# Mutating a minibinder against a Halomonas DUF3168 protein

The binder covers an exposed strand edge and the neighboring hydrophobic side chains of its target, a DUF3168 domain-containing protein from Halomonas. All structures and binding effects here are computed rather than measured.

Target sequence: MIQVDIYQAIEELAEGRVFALVAPQGTAVPYLVHSLPSRNSDDTIAGMGATRASVQLDAYAHSQLEADQLLEAAIDALDTLDPGELTQLQDYETDTALYRATAELTIWH

Starting binder, 88 residues: SEQAELEAFAREAGRNHWSAVQYFLTLLRGGRGVKLRVAPNISRRDARRLLREQRDFFVEMKEEAPPPFRERIQETIDNYEELLEEYQ

Predicted structure:
Amino acid sequence: MIQVDIYQAIEELAEGRVFALVAPQGTAVPYLVHSLPSRNSDDTIAGMGATRASVQLDAYAHSQLEADQLLEAAIDALDTLDPGELTQLQDYETDTALYRATAELTIWH
Amino acid sequence: SEQAELEAFAREAGRNHWSAVQYFLTLLRGGRGVKLRVAPNISRRDARRLLREQRDFFVEMKEEAPPPFRERIQETIDNYEELLEEYQ
């Protein structure tokens, strides 16, 4: 199951502060959130065609450098899943006063 | 001890699932009324579906959990229910 494979690759990052979809408000930084919006979770059809998973990673930290470093570590950890179509962007969340680094990538499984 | 039992339970529950021991413990440590934040840029429809899947996992987990943890797992379920109200 691709979600389990993703989690197992990144679970040790951020001293284990790795979350799926949601994180508690006030979580100590740095922390990592992964999301796997799936339109095919209930309707997978077996065949020659691979199933495409879109993966989003969000790394949070007190500085942009720390957020970027965590995100790059997560991307590197996922390299064994042969990801493609990597897109990255950076943001600052004023409400929480945290830097965020975001990556979107594709994993075929 | 309760902590050792929680860790053993969390490792077993996380082995074939999307969550980790530290994630599970962090949610349980928060208790009732913890505010949860959804990842940014997720559509409301996708967020609602994924939140329900996660809540349903904790419902199932509660039924298998050691007795000392069942109330704490229920508190986590309640936090998900509260968040889901925002995604109605």

Each variant is made from the incumbent, the best design so far, and compared with it. Mutations are always in the binder and carry forward only when their variant becomes the incumbent.

## E53V

How does predicted affinity change with E53V? It falls sharply. Binder E53, in helix 3, has no steady target contact, and the variant cannot be placed confidently on the target. The contacts do not explain the loss.

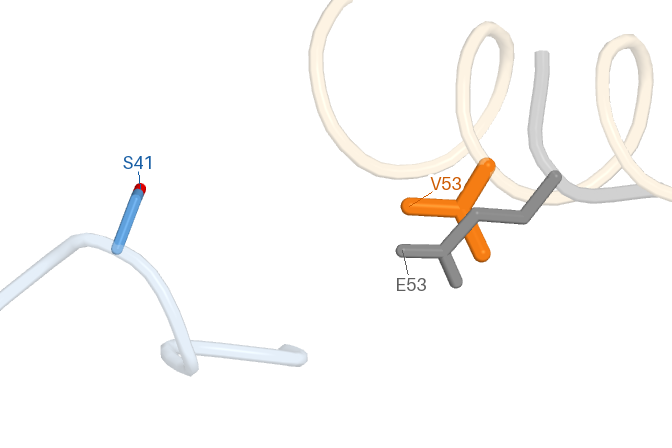
E53V is shown with target S41, with the old side chain gray, the new one orange and the target blue. In every panel, a dashed line is a polar contact in that particular model; a bond that most other predictions lack is treated as absent in the text.

## I42V and R49T

Does this variant retain, exceed or fall short of the incumbent's predicted binding? It falls far short. Binder loop residue I42 grazes target L21, S35, P37 and Q56, while R49 in helix 3 brushes target P37, S38 and R39. No reliable complex emerges, and neither mutation can be singled out.

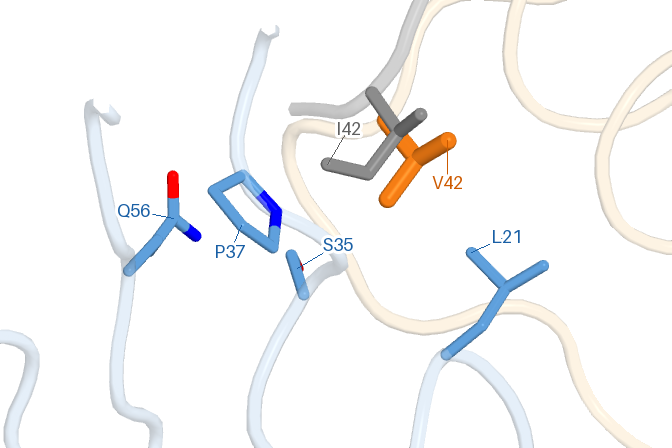
I42V is shown with target L21, S35, P37 and Q56.

## R37V and V38P

What do R37V and V38P do to predicted binding? They weaken it greatly, leaving the binder's placement uncertain. In the binder's strand, R37 pairs backbones with target A23, rests against target Q25 and forms a salt bridge with target E93. Binder V38 covers target L21 and V22. Valine lacks the charge and proline disrupts strands, so either could contribute.

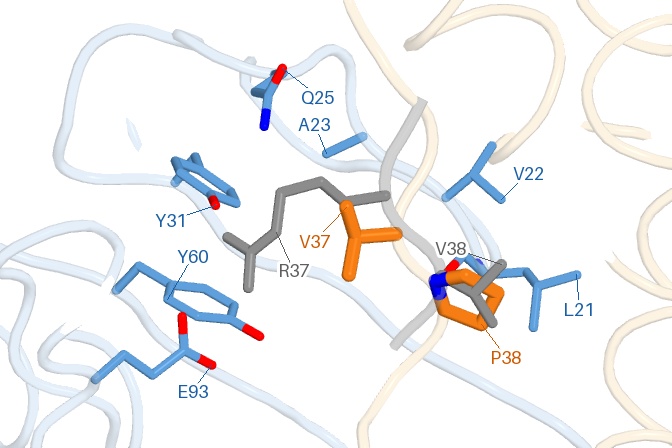
R37V and V38P, overlaid on the earlier pose, are shown with target L21, V22, A23, Q25 and E93.

## I42L

Is I42L predicted to outperform the incumbent? No, it underperforms badly and yields no dependable pose. Leucine only shifts the side chain's branch point, and the faint contacts of binder I42 do not explain so large an effect.

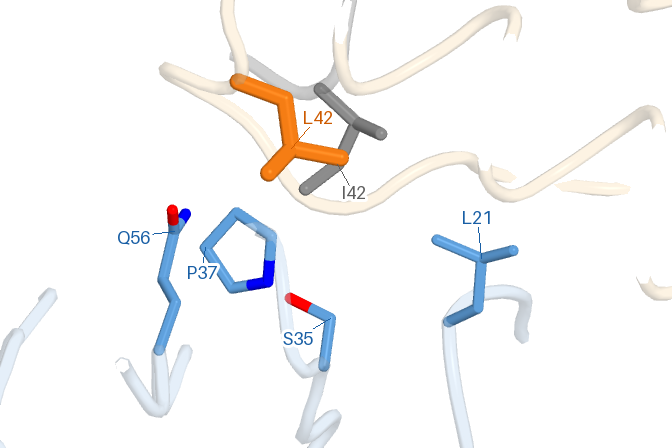
I42L is shown with target L21, S35, P37 and Q56.

## Y23S

Does Y23S impair predicted binding? No, it improves binding, and the variant becomes the incumbent. In binder helix 2, serine lies against target F19 as tyrosine does, although binder D46 loses its packing with target P37. A smaller side chain may let the helix settle more comfortably.

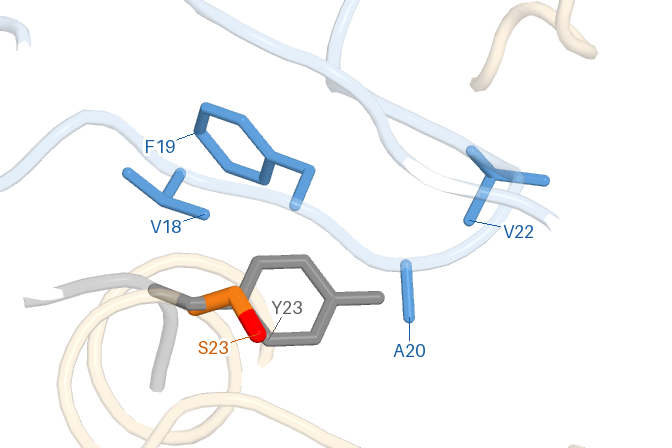
Y23S is shown with target V18, F19, A20 and V22.

## L36Q and R37N

What happens to predicted affinity with L36Q and R37N? It drops steeply, and no convincing pose remains. In the incumbent's strand, L36 meets target V22 and R37 forms the salt bridge with target E93. Making the first polar and the second neutral plausibly undermines both contacts.

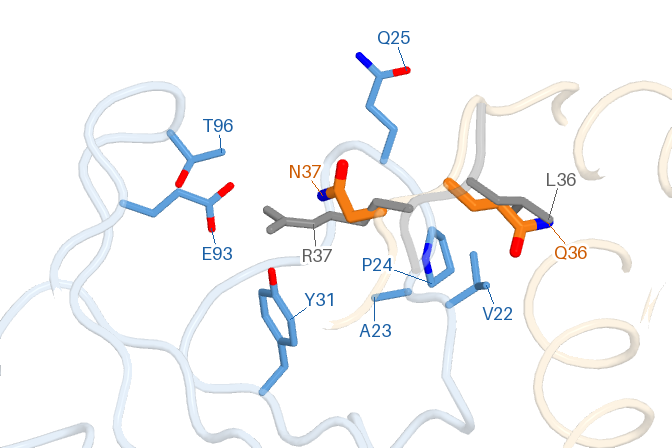
L36Q and R37N are shown with target V22, A23, P24, Q25 and E93.

## R15F and V38L

Does this variant retain the incumbent's predicted binding? It falls well short, with no trustworthy pose. Binder loop residue R15 only skims target V4, whereas strand residue V38 sits against target L21. The longer leucine might crowd that spot, but its effect cannot be separated from that of R15F.

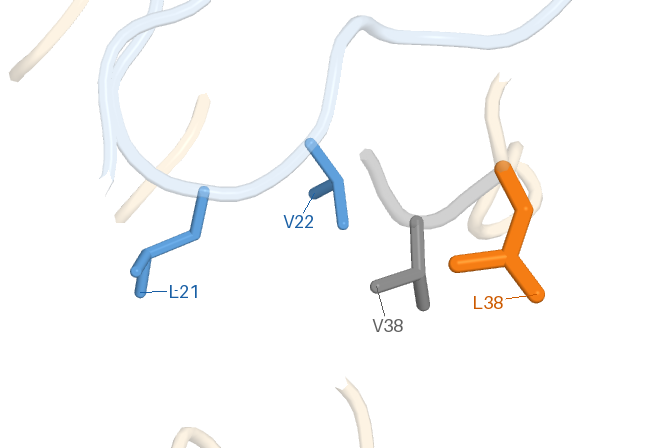
V38L is shown with target L21 and V22.

## S19G and R49P

What do S19G and R49P do to modelled binding? They strengthen it, and both carry forward. In binder helix 2, S19 grazes target Y7, while glycine also brushes target V18, F19 and A20. In helix 3, proline gives up arginine's hydrogen bond to the target P37 backbone and just reaches target S38.

Binder W18 shifts from target Q3 to Y7. Binder Q22 bonds to the target G16 backbone and replaces binder S23 against target F19. Glycine may allow a closer approach, though either mutation could be responsible.

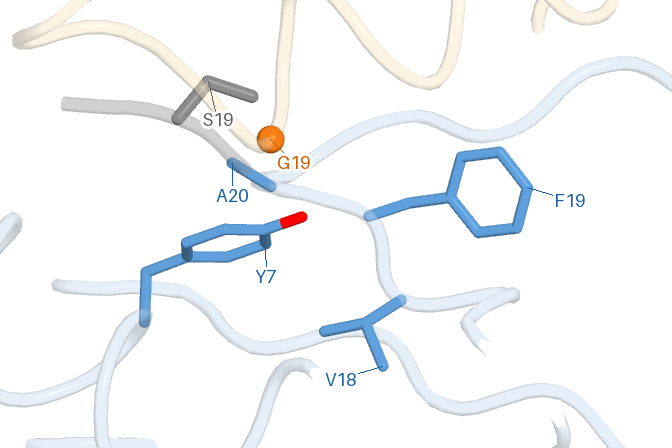
S19G is shown with target Y7, V18, F19 and A20.

## T26S and I42T

Is this variant expected to outperform the incumbent? No, it does much worse. In binder helix 2, serine keeps threonine's contact with target P24 and adds target F19. Binder T42 loses isoleucine's light contacts, and the packing of binder V38 on target L21 disappears. A polar residue may unsettle the loop, but neither mutation is tested alone.

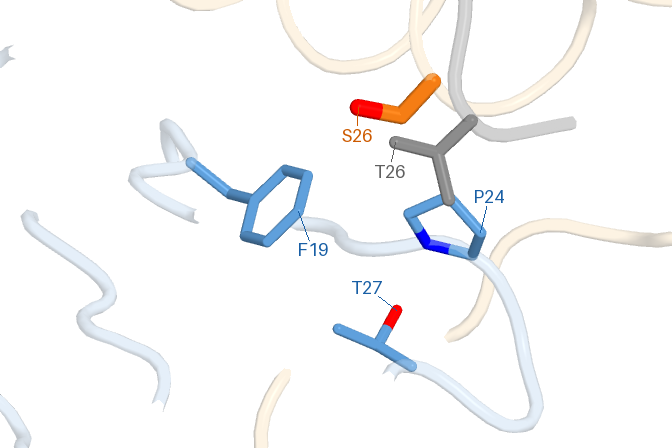
T26S is shown with target F19, P24 and T27.

## K35A and L50N

Do K35A and L50N impair predicted binding? Yes, severely. Binder loop position 35 keeps its backbone hydrogen bond with target Q25. In helix 3, binder L50 packs against target L21 and L36, whereas asparagine instead bonds to the target L36 backbone. Lost hydrophobic packing is a plausible cause, though K35A may contribute.

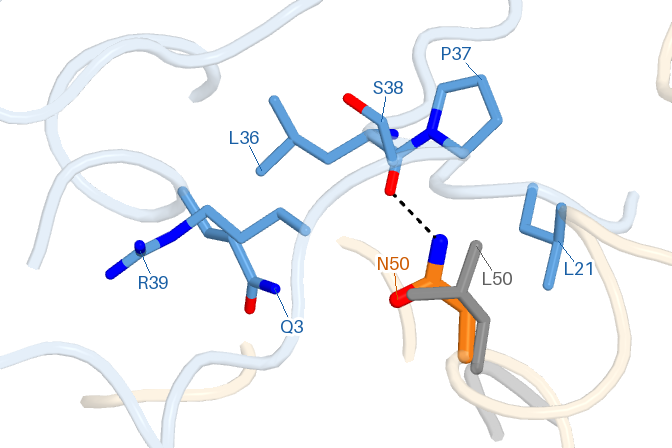
L50N is shown with target L21, L36 and P37.

## W18P and S23T

How does predicted affinity respond to W18P and S23T? It rises, and this variant becomes the incumbent. In binder helix 2, proline keeps tryptophan's contact with target Y7 and adds target V4. Threonine, like serine, bonds to the target V22 backbone and touches target P24.

Binder Q22 trades its bond to target G16 for packing on target V18, binder T26 reaches target F19, and binder E53 gains a salt bridge with target R39. Proline often suits the start of a helix, but the credit belongs to the pair.

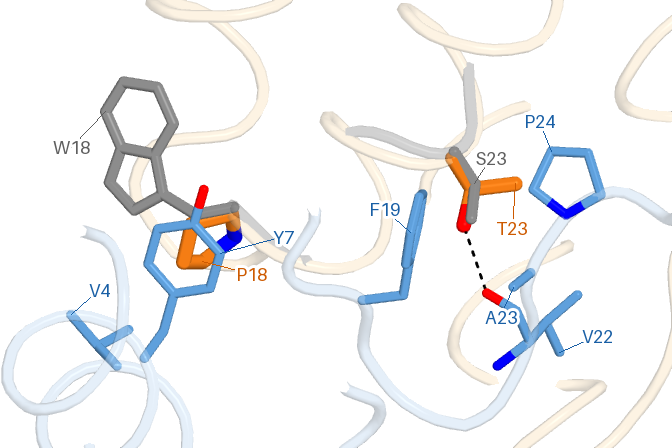
W18P and S23T are shown with target V4, Y7, V22 and P24.

## T23I and L83V

Does this variant retain, exceed or fall short of the incumbent's computed binding? It retains it, so the incumbent stays. Binder I23 swaps the hydrogen bond for broader packing across target F19, V22 and P24. In helix 4, the shorter V83 loses leucine's contact with target V22. Gains and losses may cancel.

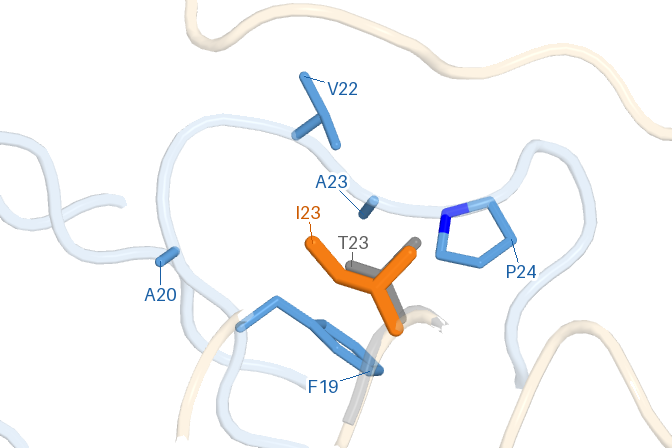
T23I is shown with target F19, V22 and P24.

## T26M and Q54Y

What do T26M and Q54Y do to predicted binding? Nothing notable, and neither is kept. Methionine preserves threonine's contacts with target F19 and P24 and adds target R17. In binder helix 3, tyrosine replaces glutamine's bond to the target A20 backbone with packing against target A20 and L21. Both sites appear to have room for larger side chains.

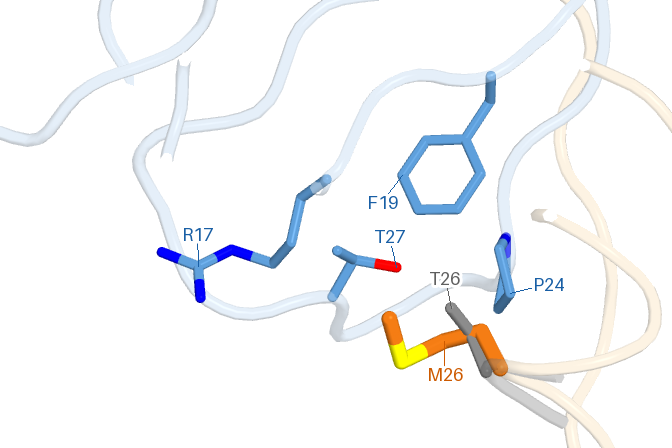
T26M is shown with target R17, F19, P24 and T27.

## L36F and L50Q

Is this variant predicted to bind better than the incumbent? No, it underperforms by a wide margin. Binder L36 rests on target V22 and P24, but phenylalanine moves to target L21. Binder Q50 still touches target L21 and adds a bond to the target L36 backbone. The displaced ring or the polar amide on a hydrophobic patch could explain the loss.

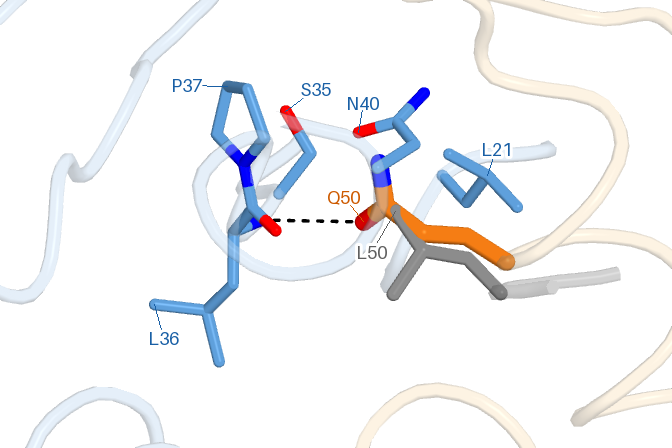
L50Q is shown with target L21, L36 and P37.

## I42L on the current incumbent

Does I42L impair predicted binding in this background? No, binding is left about intact, and the incumbent stays. Leucine turns a light touch on target P37 into packing, and binder N41 gains hydrogen bonds to target Q56 and T102. These may offset the lost backbone bonds from binder A39 to target L21 and from binder P40 to target Q56. Given its earlier result, this mutation's effect seems to depend on the surrounding sequence.

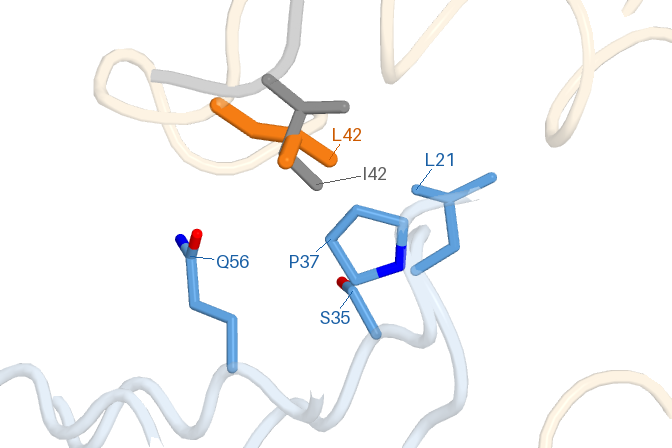
I42L is shown with target L21, S35, P37 and Q56.

## L36K

How does L36K change predicted affinity? Affinity falls sharply. Leucine in the binder's strand covers target V22 and P24, while lysine finds no steady partner. Binder T23 also loses its bond to target V22. A charged side chain probably suits this nonpolar patch poorly.

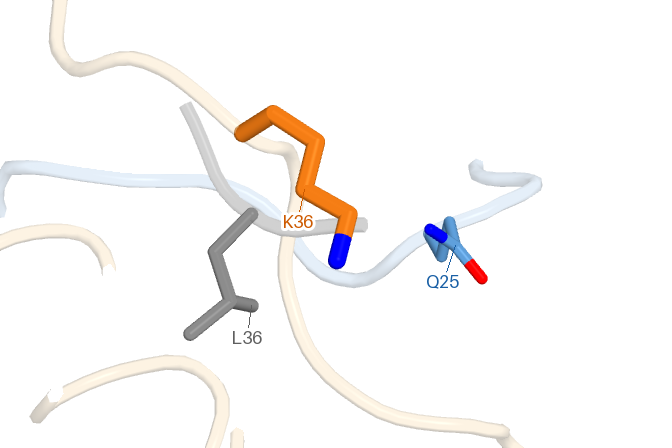
L36K is shown with target Q25, with the old binder overlaid on the new pose.

## What this target wants from a binder

The best design carries W18P, S19G, Y23T and R49P. It ranks far above the start in predicted binding, and its interface is modelled with confidence.

Final sequence: SEQAELEAFAREAGRNHPGAVQTFLTLLRGGRGVKLRVAPNISRRDARPLLREQRDFFVEMKEEAPPPFRERIQETIDNYEELLEEYQ

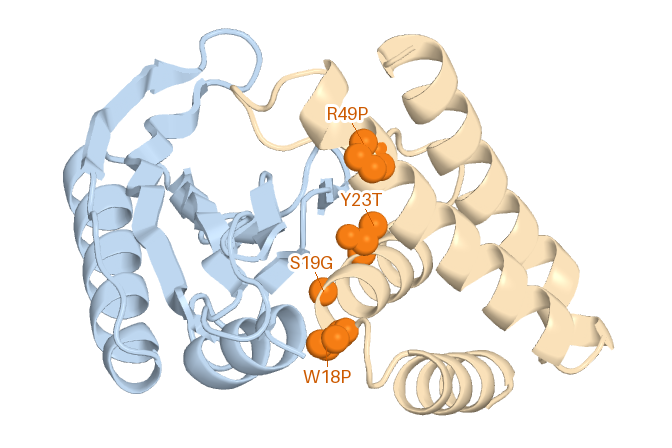
The final complex is shown with the target pale blue, the binder pale orange and the side chains that differ from the start as orange spheres.

The predictions favor a binder whose residues 35, 37 and 39 pair backbones with target Q25, A23 and L21. Around that pairing they favor aliphatic side chains: binder L36 against target V22 and P24, and binder V38, L50 and L51 against target L21. Binder R37 and E53 supply complementary charges to target E93 and R39.

In binder helix 2, they favor compact residues: proline at 18, glycine at 19, and serine or threonine over tyrosine at 23. Of the retained changes, including proline at 49, only the removal of that tyrosine is tested alone. Binder positions 23, 26, 54 and 83 tolerate some variation in paired mutations.

The predictions argue against lysine at binder position 36 and, in the starting background, valine at 53, and they suggest caution at 42. Less directly, paired mutations warn against polar or aromatic residues at 36, polar residues at 50, loss of arginine at 37, and proline or leucine at 38.